Researcher: The target is Protein MIX23 from Bursaphelenchus, possibly just one domain of it, and the binder is an 80-residue minibinder.

Target: MSDVPPVDCLDLSDFQRVINKLRDLEDKVSLRLNCELPTYSFPKNAKEICERFQKELAEIRRQRLNVMYNCLRENQQFVNLRKDKEEGQPLLTTIMGNLRFIRNEETVDEIIRAQTDQTANERCKKAELNP

Starting binder: GLSPLQILIVLRRIFRGEDPDALFDVAAKVGANPKLSRAFEQLAKGRPADEDAVRAIAETLRKRGVNTSAEELKEKIRAL

Computed backbone of the complex, before any changes:
């Protein structure tokens, strides 16, 4: 439950692979919610299903946020170590590019979460109100 | 030849726990030298590399306090 997938944070391909895996898990939860809610039309069952899925989503998102913050921290560490040094500036510039990439992935992640939340909230509200 | 970032990634894998600033400096210096970068790439691919270049990489590491030899460097890269 507390296991964070291992990531080589300087390797953006590895970072992206792990983030995409965790995004796929969110998609699978959303798909299961869509399948379960039509099967259970009674309001009490819908509430239980929706609460379970919100807890599942929260855990997936916690893991994804941890990966993003850990990788931001690792790349930022090199910037902090080297910002006042003239040697190695091309390598530092590359690592600053890593930071920009990871921050952009955070923005994409915010959009994905909002889309999942909109769909889940609409389905859960409908199932609870329409007998 | 490998880029300085690719070299840093490999050095971090084989010299776990060493000073990250030291490994950064070595990766930048090795990556900026075409002969050393090419030799590092050949080692990473499991191919023969210029022995003088491998010794120079090991010396660059030693100058930053990472005690190693040309033979140990080759062994650690092969073990990846």
């Amino acid at each position: 439950m507390s296991d964070v997938p291992p990531v080589d944070c300087l390797d953006l391909s590895d970072f992206q692979r792990v983030i995409n895996k965790l995004r796929d898990l969110e998609d699978k939860v959303s798909l299961r919610l869509n399948c379960e809610l039509p099967t259970y039309s009674f309001p009490k069952n819908a509430k239980e299903i929706c609460e379970r899925f919100q807890k599942e989503l929260a855990e997936i998102r916690r893991q994804r946020l941890n990966v993003m913050y850990n990788c931001l921290r690792e790349n930022q560490q090199f910037v902090n170590l080297r910002k006042d040094k003239e040697e190695g500036q091309p390598l530092l510039t590359t690592i600053m590019g890593n930071l920009r990439f990871i921050r952009n992935e955070e923005t994409v992640d915010e959009i994905i979460r909002a889309q999942t939340d909109q769909t889940a909230n609409e389905r859960c509200k409908k199932a609870e109100l329409n007998p | 030849g490998l880029s300085p970032l690719q070299i840093l990634i490999v050095l971090r894998r084989i010299f776990r726990g060493e000073d990250p600033d030291a490994l950064f400096d070595v990766a930048a210096k090795v990556g900026a030298n075409p002969k050393l970068s090419r030799a590092f790439e050949q080692l990473a691919k499991g191919r023969p590399a210029d022995e003088d270049a491998v010794r120079a990489i090991a010396e660059t590491l030693r100058k930053r306090g990472v005690n190693t030899s040309a033979e140990e460097l080759k062994e650690k890269i092969r073990a990846l």

Where do they meet?

Modeller: On a helical target surface including Phe78, Leu81, Leu91 and Ile95, and a loop carrying Asp8, Leu10 and Asp11. The binder's first two helices face this site. All structures and binding effects here are computed, not measured. Each round mutates the template, the best design so far.

Researcher: Does L8W/F24L improve recognition of the target?

Modeller: No, predicted recognition worsens sharply. Binder Leu8, in helix 1, rests against target Leu10 and Phe78. Binder Phe24, in helix 2, nestles among target Phe78, Arg82, Gly88, Leu91, Leu92 and Ile95. The variant has no reliable pose, perhaps because tryptophan crowds one spot or leucine underfills the other.

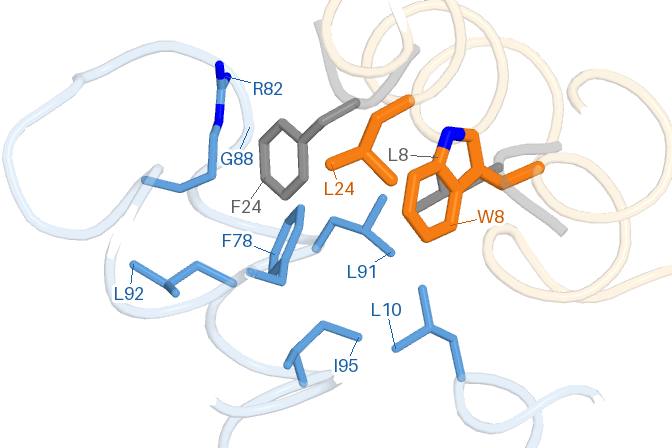
L8W/F24L near target Leu10, Phe78 and Leu91, with old side chains gray, new ones orange and target residues blue. Dashes in these pictures mark polar contacts in a single prediction; a bond that most other predictions lack is treated as absent in the text.

Researcher: Up, down or flat: binding after P4L/R13F, both in helix 1?

Modeller: Far down, in the prediction. Binder Pro4 touches target Leu91, and binder Arg13 forms a salt bridge with target Asp8. Phenylalanine cannot supply that charge, which may help explain why no convincing complex emerges.

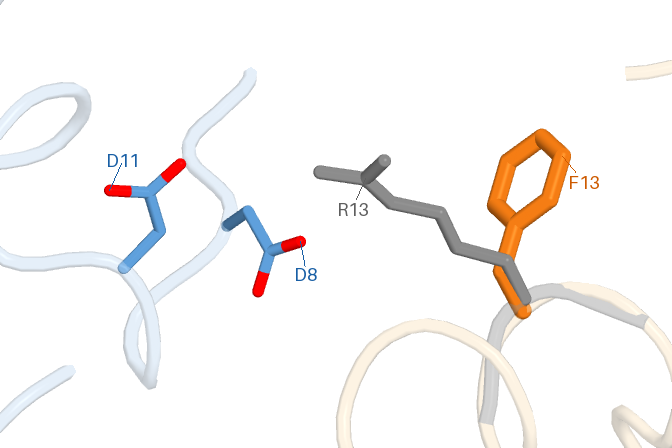
R13F, overlaid on the template's pose, near target Asp8 and Asp11.

Researcher: Does P4E/L8I leave affinity intact?

Modeller: No, predicted affinity drops steeply, and the binder's placement becomes uncertain. Glutamate brings charge toward target Leu91, while isoleucine branches closer to the backbone than leucine and may fit target Leu10 and Phe78 poorly.

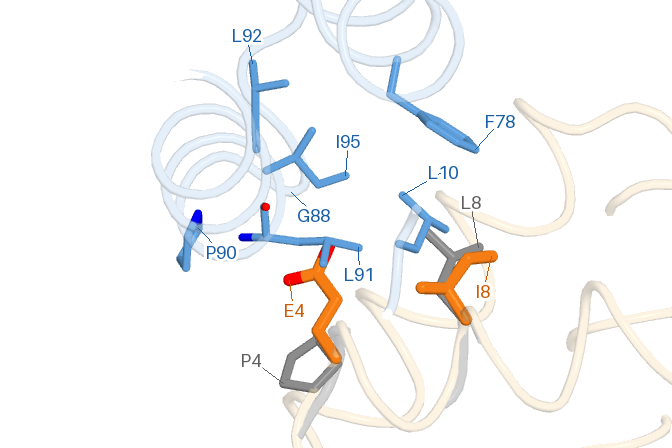
P4E/L8I, overlaid on the template's pose, near target Leu10, Phe78 and Leu91.

Researcher: Should I expect L8Y/R12H to boost binding?

Modeller: No, expect a large decline, with no dependable pose. Binder Arg12, in helix 1, lies against target Leu10 and Phe78 and pairs with Glu74. Histidine is shorter and mostly neutral, and tyrosine adds bulk beside the same nonpolar residues. Either could be responsible.

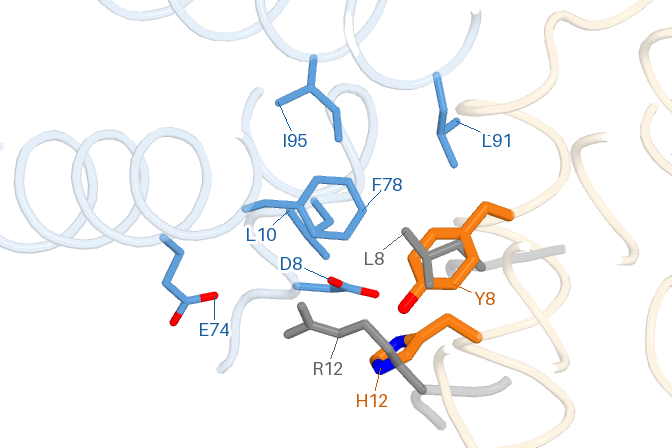
L8Y/R12H near target Leu10, Glu74 and Phe78.

Researcher: I'm thinking about P4E/L5K. Worth it?

Modeller: Probably not; binding is predicted to fall heavily. Binder Leu5, in helix 1, contacts target Leu91 and Thr94. Both mutations put charge by a largely greasy surface, a plausible reason the binder finds no settled position.

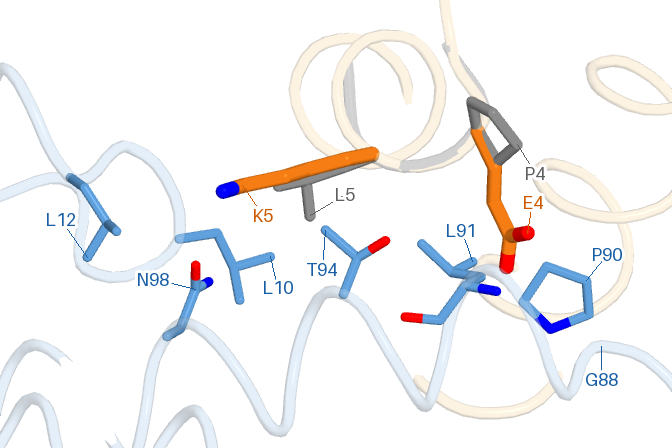
P4E/L5K, overlaid on the template's pose, near target Leu91 and Thr94.

Researcher: Tell me whether P4A/D21Y gains or loses affinity.

Modeller: It gains predicted affinity and becomes the template. Binder Ala4 keeps proline's contact with target Leu91. In helix 2, binder Asp21 had salt bridges with target Arg82 and Lys85. Tyr21 instead lies against target Gln77, Phe78 and Leu81, with a backbone hydrogen bond to Arg82. Binder Asp25 and Lys29 gain packing against target Arg82 and Glu87 respectively, while binder Pro20 loses Leu81. Covering nonpolar surface with a ring may outweigh the lost charge pairs, though alanine could contribute too.

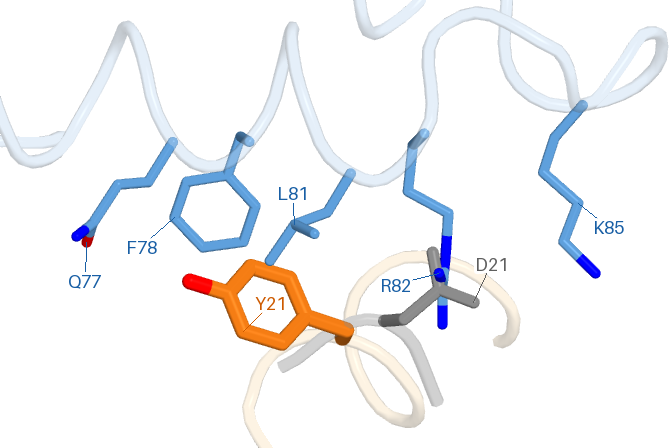
D21Y near target Gln77, Phe78, Leu81, Arg82 and Lys85.

Researcher: Does K29P/R64H improve recognition?

Modeller: No, modelled recognition is much worse, without a credible pose. Binder Arg64, in helix 4, has no stable target contact to lose. Proline removes the side chain touching target Glu87 and may distort helix 2.

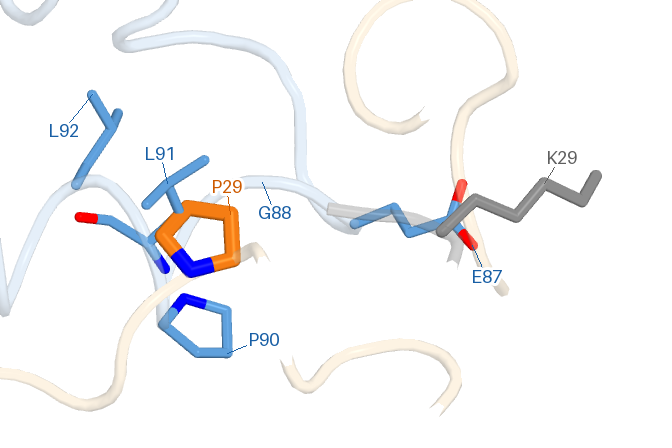
K29P, overlaid on the template's pose, near target Glu87.

Researcher: Up, down or flat after L5Y/P20A?

Modeller: Predicted binding goes well down, and the docking is unresolved. Tyrosine may be too large against target Leu91 and Thr94. Binder Pro20, in helix 2, touches target Phe78, so alanine could cost both packing and rigidity.

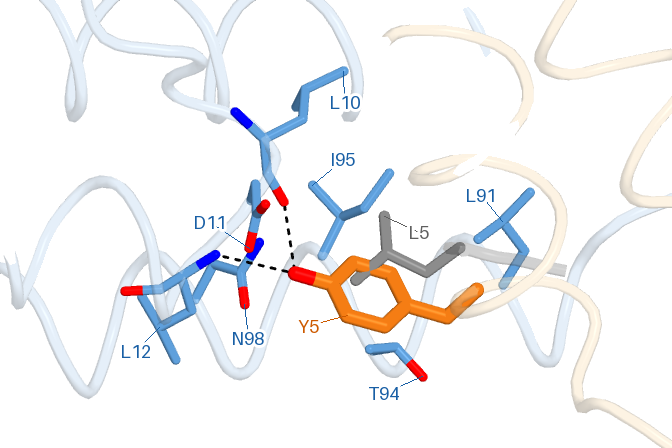
L5Y near target Leu10, Leu91 and Thr94.

Researcher: Does L5M/A22R leave affinity intact?

Modeller: No, computed affinity plunges, with no trustworthy pose. Methionine is nonpolar but more flexible than leucine. Binder Ala22, in helix 2, only grazes target Arg82, and an arginine there might repel it.

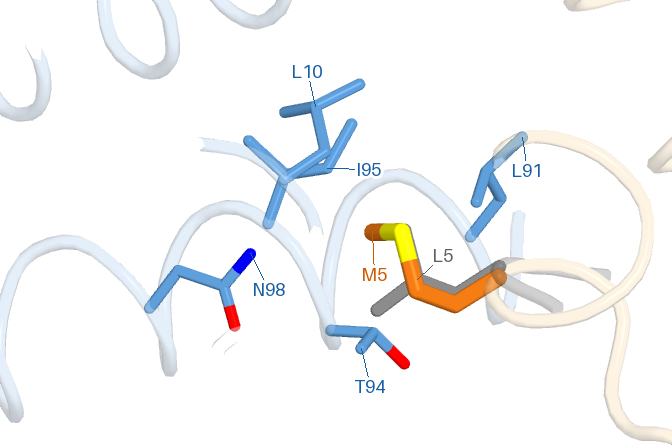
L5M near target Leu91, Thr94 and Ile95.

Researcher: Should I expect a boost from Y21A/K29R?

Modeller: No, expect a decline. Binder Ala21 keeps target Leu81 and the backbone bond to Arg82, but loses Gln77 and Phe78. Binder Arg29 adds a salt bridge with target Glu87. Elsewhere, binder Arg13 loses a bridge to target Asp11, and binder Asp25 its packing on Arg82. This fits the tyrosine ring being useful, without isolating its effect.

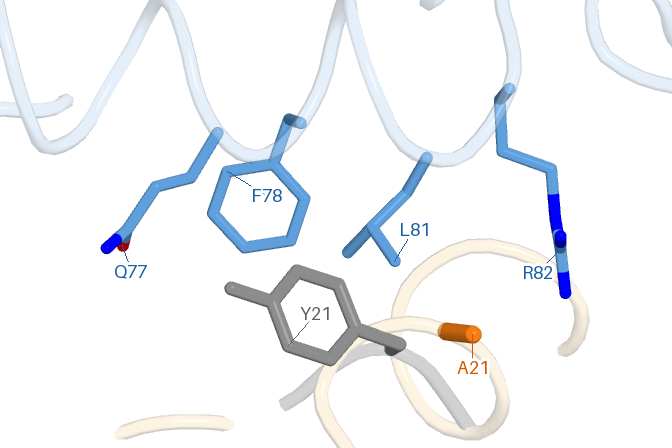
Y21A near target Gln77, Phe78, Leu81 and Arg82.

Researcher: Is L8F/A28G worth trying?

Modeller: Probably not; a major loss of binding is predicted, leaving no clear pose. Phenylalanine may be the wrong shape for target Leu10 and Phe78. Binder Ala28 just brushes target Glu87, Gly88 and Leu91, but glycine could loosen helix 2 there.

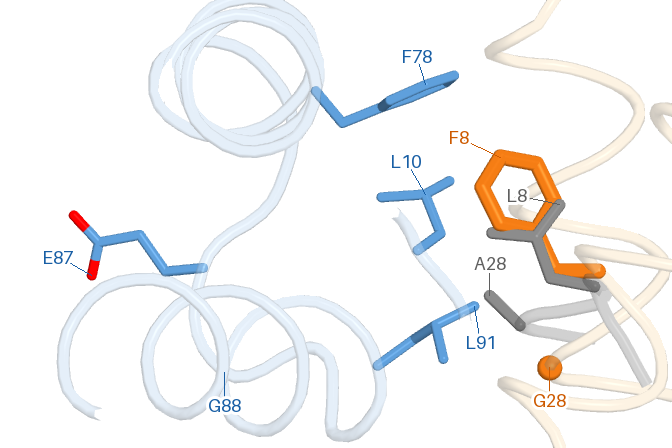
L8F/A28G near target Leu10, Phe78, Glu87 and Leu91.

Researcher: Does Q6N/E18A gain or lose affinity?

Modeller: It gains in the prediction, so both mutations join P4A/D21Y in the template. Binder position 6 is in helix 1 and position 18 in a loop. Neither touches the target consistently, before or after, so contacts don't explain the gain.

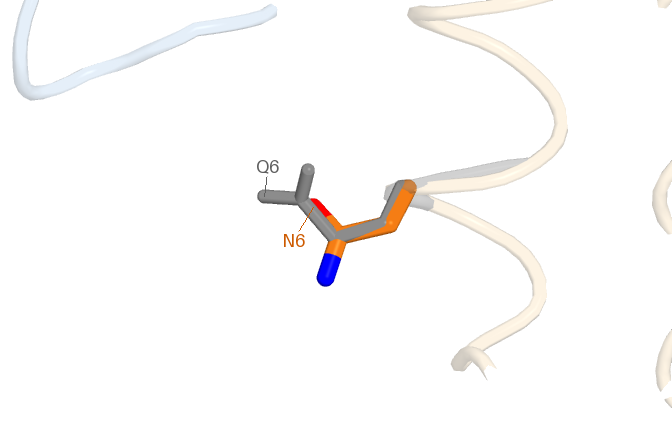
Q6N, with no target residue close enough to draw.

Researcher: Does A4D/K29H improve recognition?

Modeller: No, predicted recognition deteriorates greatly. Binder Asp4 still touches target Leu91, while binder His29 loses lysine's contact with target Glu87. A charge against leucine and the missing contact could both hurt.

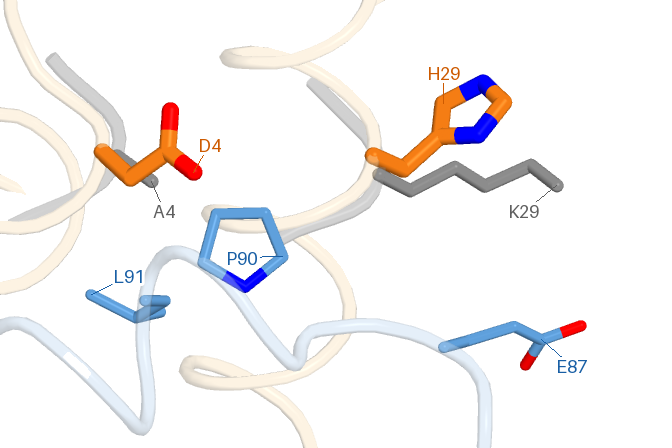
A4D/K29H near target Glu87, Pro90 and Leu91.

Researcher: Up, down or flat with F24A/A28T?

Modeller: Sharply down, as modelled, with no firm placement. Alanine would vacate the space binder Phe24 fills between target Phe78, Leu92 and Ile95. Threonine also suits a helix less well than the alanine it replaces.

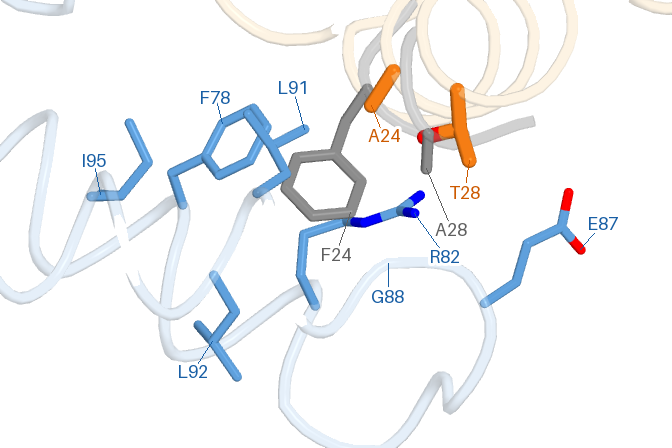
F24A/A28T near target Phe78, Glu87, Leu92 and Ile95.

Researcher: Does A4P/F24G preserve affinity?

Modeller: No, predicted affinity falls a long way, and the pose is undetermined. The starting binder docks with Pro4, so suspicion falls mainly on glycine, which removes the ring from the target's nonpolar patch and may weaken helix 2.

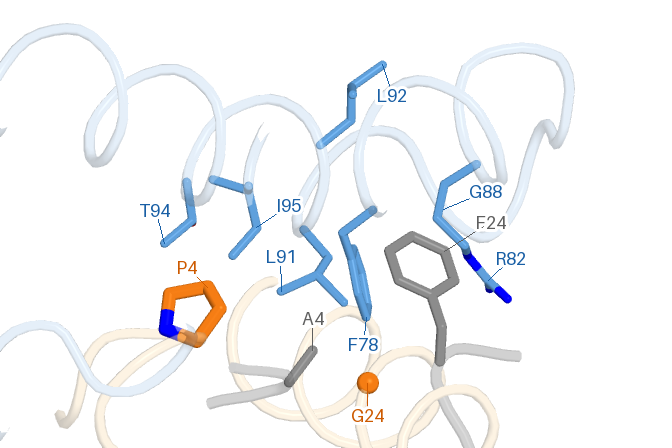
A4P/F24G near target Phe78, Leu91, Leu92 and Ile95.

Researcher: Should I expect L5K/F24Y to boost binding?

Modeller: No, expect a steep decline, without a reliable complex. Binder Leu5 now touches target Leu10 as well as Leu91 and Thr94, unwelcoming surroundings for lysine. Tyrosine keeps the ring at binder position 24, but may bury a hydroxyl without a partner.

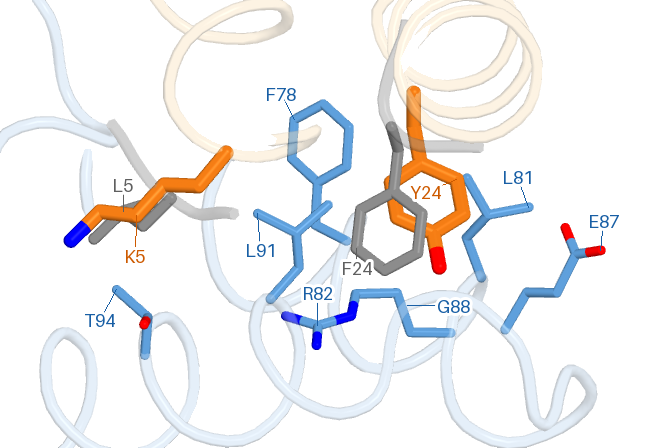
L5K/F24Y near target Phe78, Leu91 and Thr94.

Researcher: I'm considering L5W/R12V. Worth it?

Modeller: Probably not; predicted binding is far weaker, and no convincing pose forms. In this template, binder Arg12 bridges to target Asp8 and Glu74, which valine cannot do. Tryptophan may also overfill leucine's place.

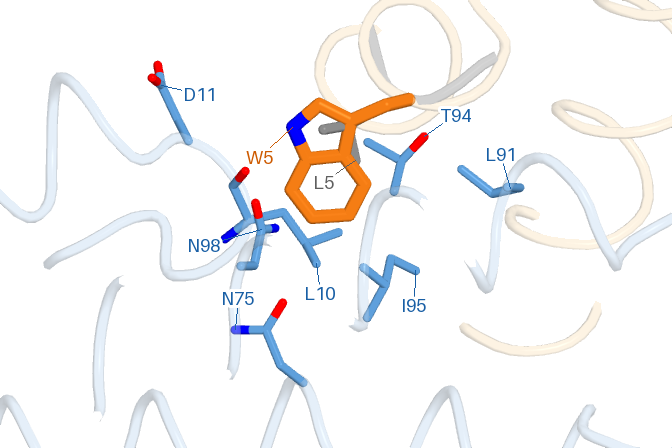
L5W, overlaid on the template's pose, near target Leu10, Leu91 and Thr94.

Researcher: Tell me whether A4V/R13K gains or loses affinity.

Modeller: It loses much of its predicted affinity, and its placement is unclear. Lysine keeps the charge but may not span target Asp8 and Asp11 as binder Arg13 does. Valine adds branching beside target Leu91. Their effects can't be separated.

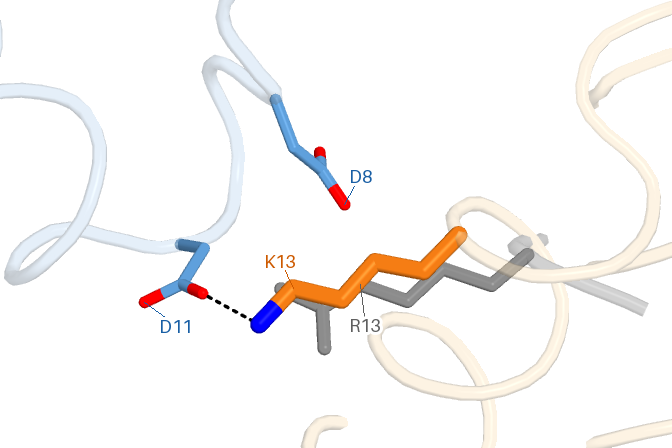
R13K near target Asp8 and Asp11.

Researcher: Which design comes out best overall?

Modeller: The one carrying P4A/Q6N/E18A/D21Y. It has a confidently modelled interface and is predicted to bind far better than the starting binder.

Final binder: GLSALNILIVLRRIFRGADPYALFDVAAKVGANPKLSRAFEQLAKGRPADEDAVRAIAETLRKRGVNTSAEELKEKIRAL

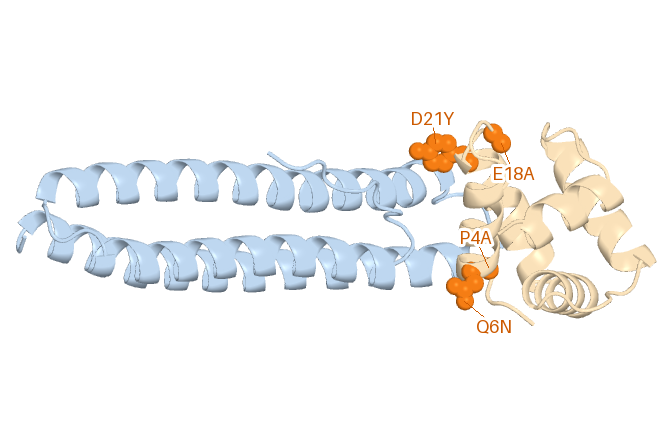
The final complex, with the target pale blue, the binder pale orange and side chains changed from the start as orange spheres.

Researcher: So what does this target want from a binder?

Modeller: The predictions favor a nonpolar core with charge pairs around it. In the binder's helix 1, that means alanine at position 4 and Leu5, Leu8 and Ile9 covering target Leu10, Phe78 and Leu91. Binder Arg12 and Arg13 reach the target's acidic Asp8, Asp11 and Glu74.

In helix 2, they favor Phe24 among target Phe78, Leu91, Leu92 and Ile95, with Pro20 beside Phe78 and Tyr21 over Phe78 and Leu81, hydrogen-bonding to Gln77. Binder Asp25 pairs with target Arg82, and binder Lys29 meets target Glu87. Away from the interface, binder Asn6 and Ala18 are favored together, for unclear reasons.

Since mutations came in pairs, individual blame is tentative. Still, the predictions argue against charge at binder positions 4 and 5, aromatic rings at 5 and 8, proline or glycine within helix 2 at the positions tried, and replacing Arg12, Arg13 or Phe24, even with similar side chains.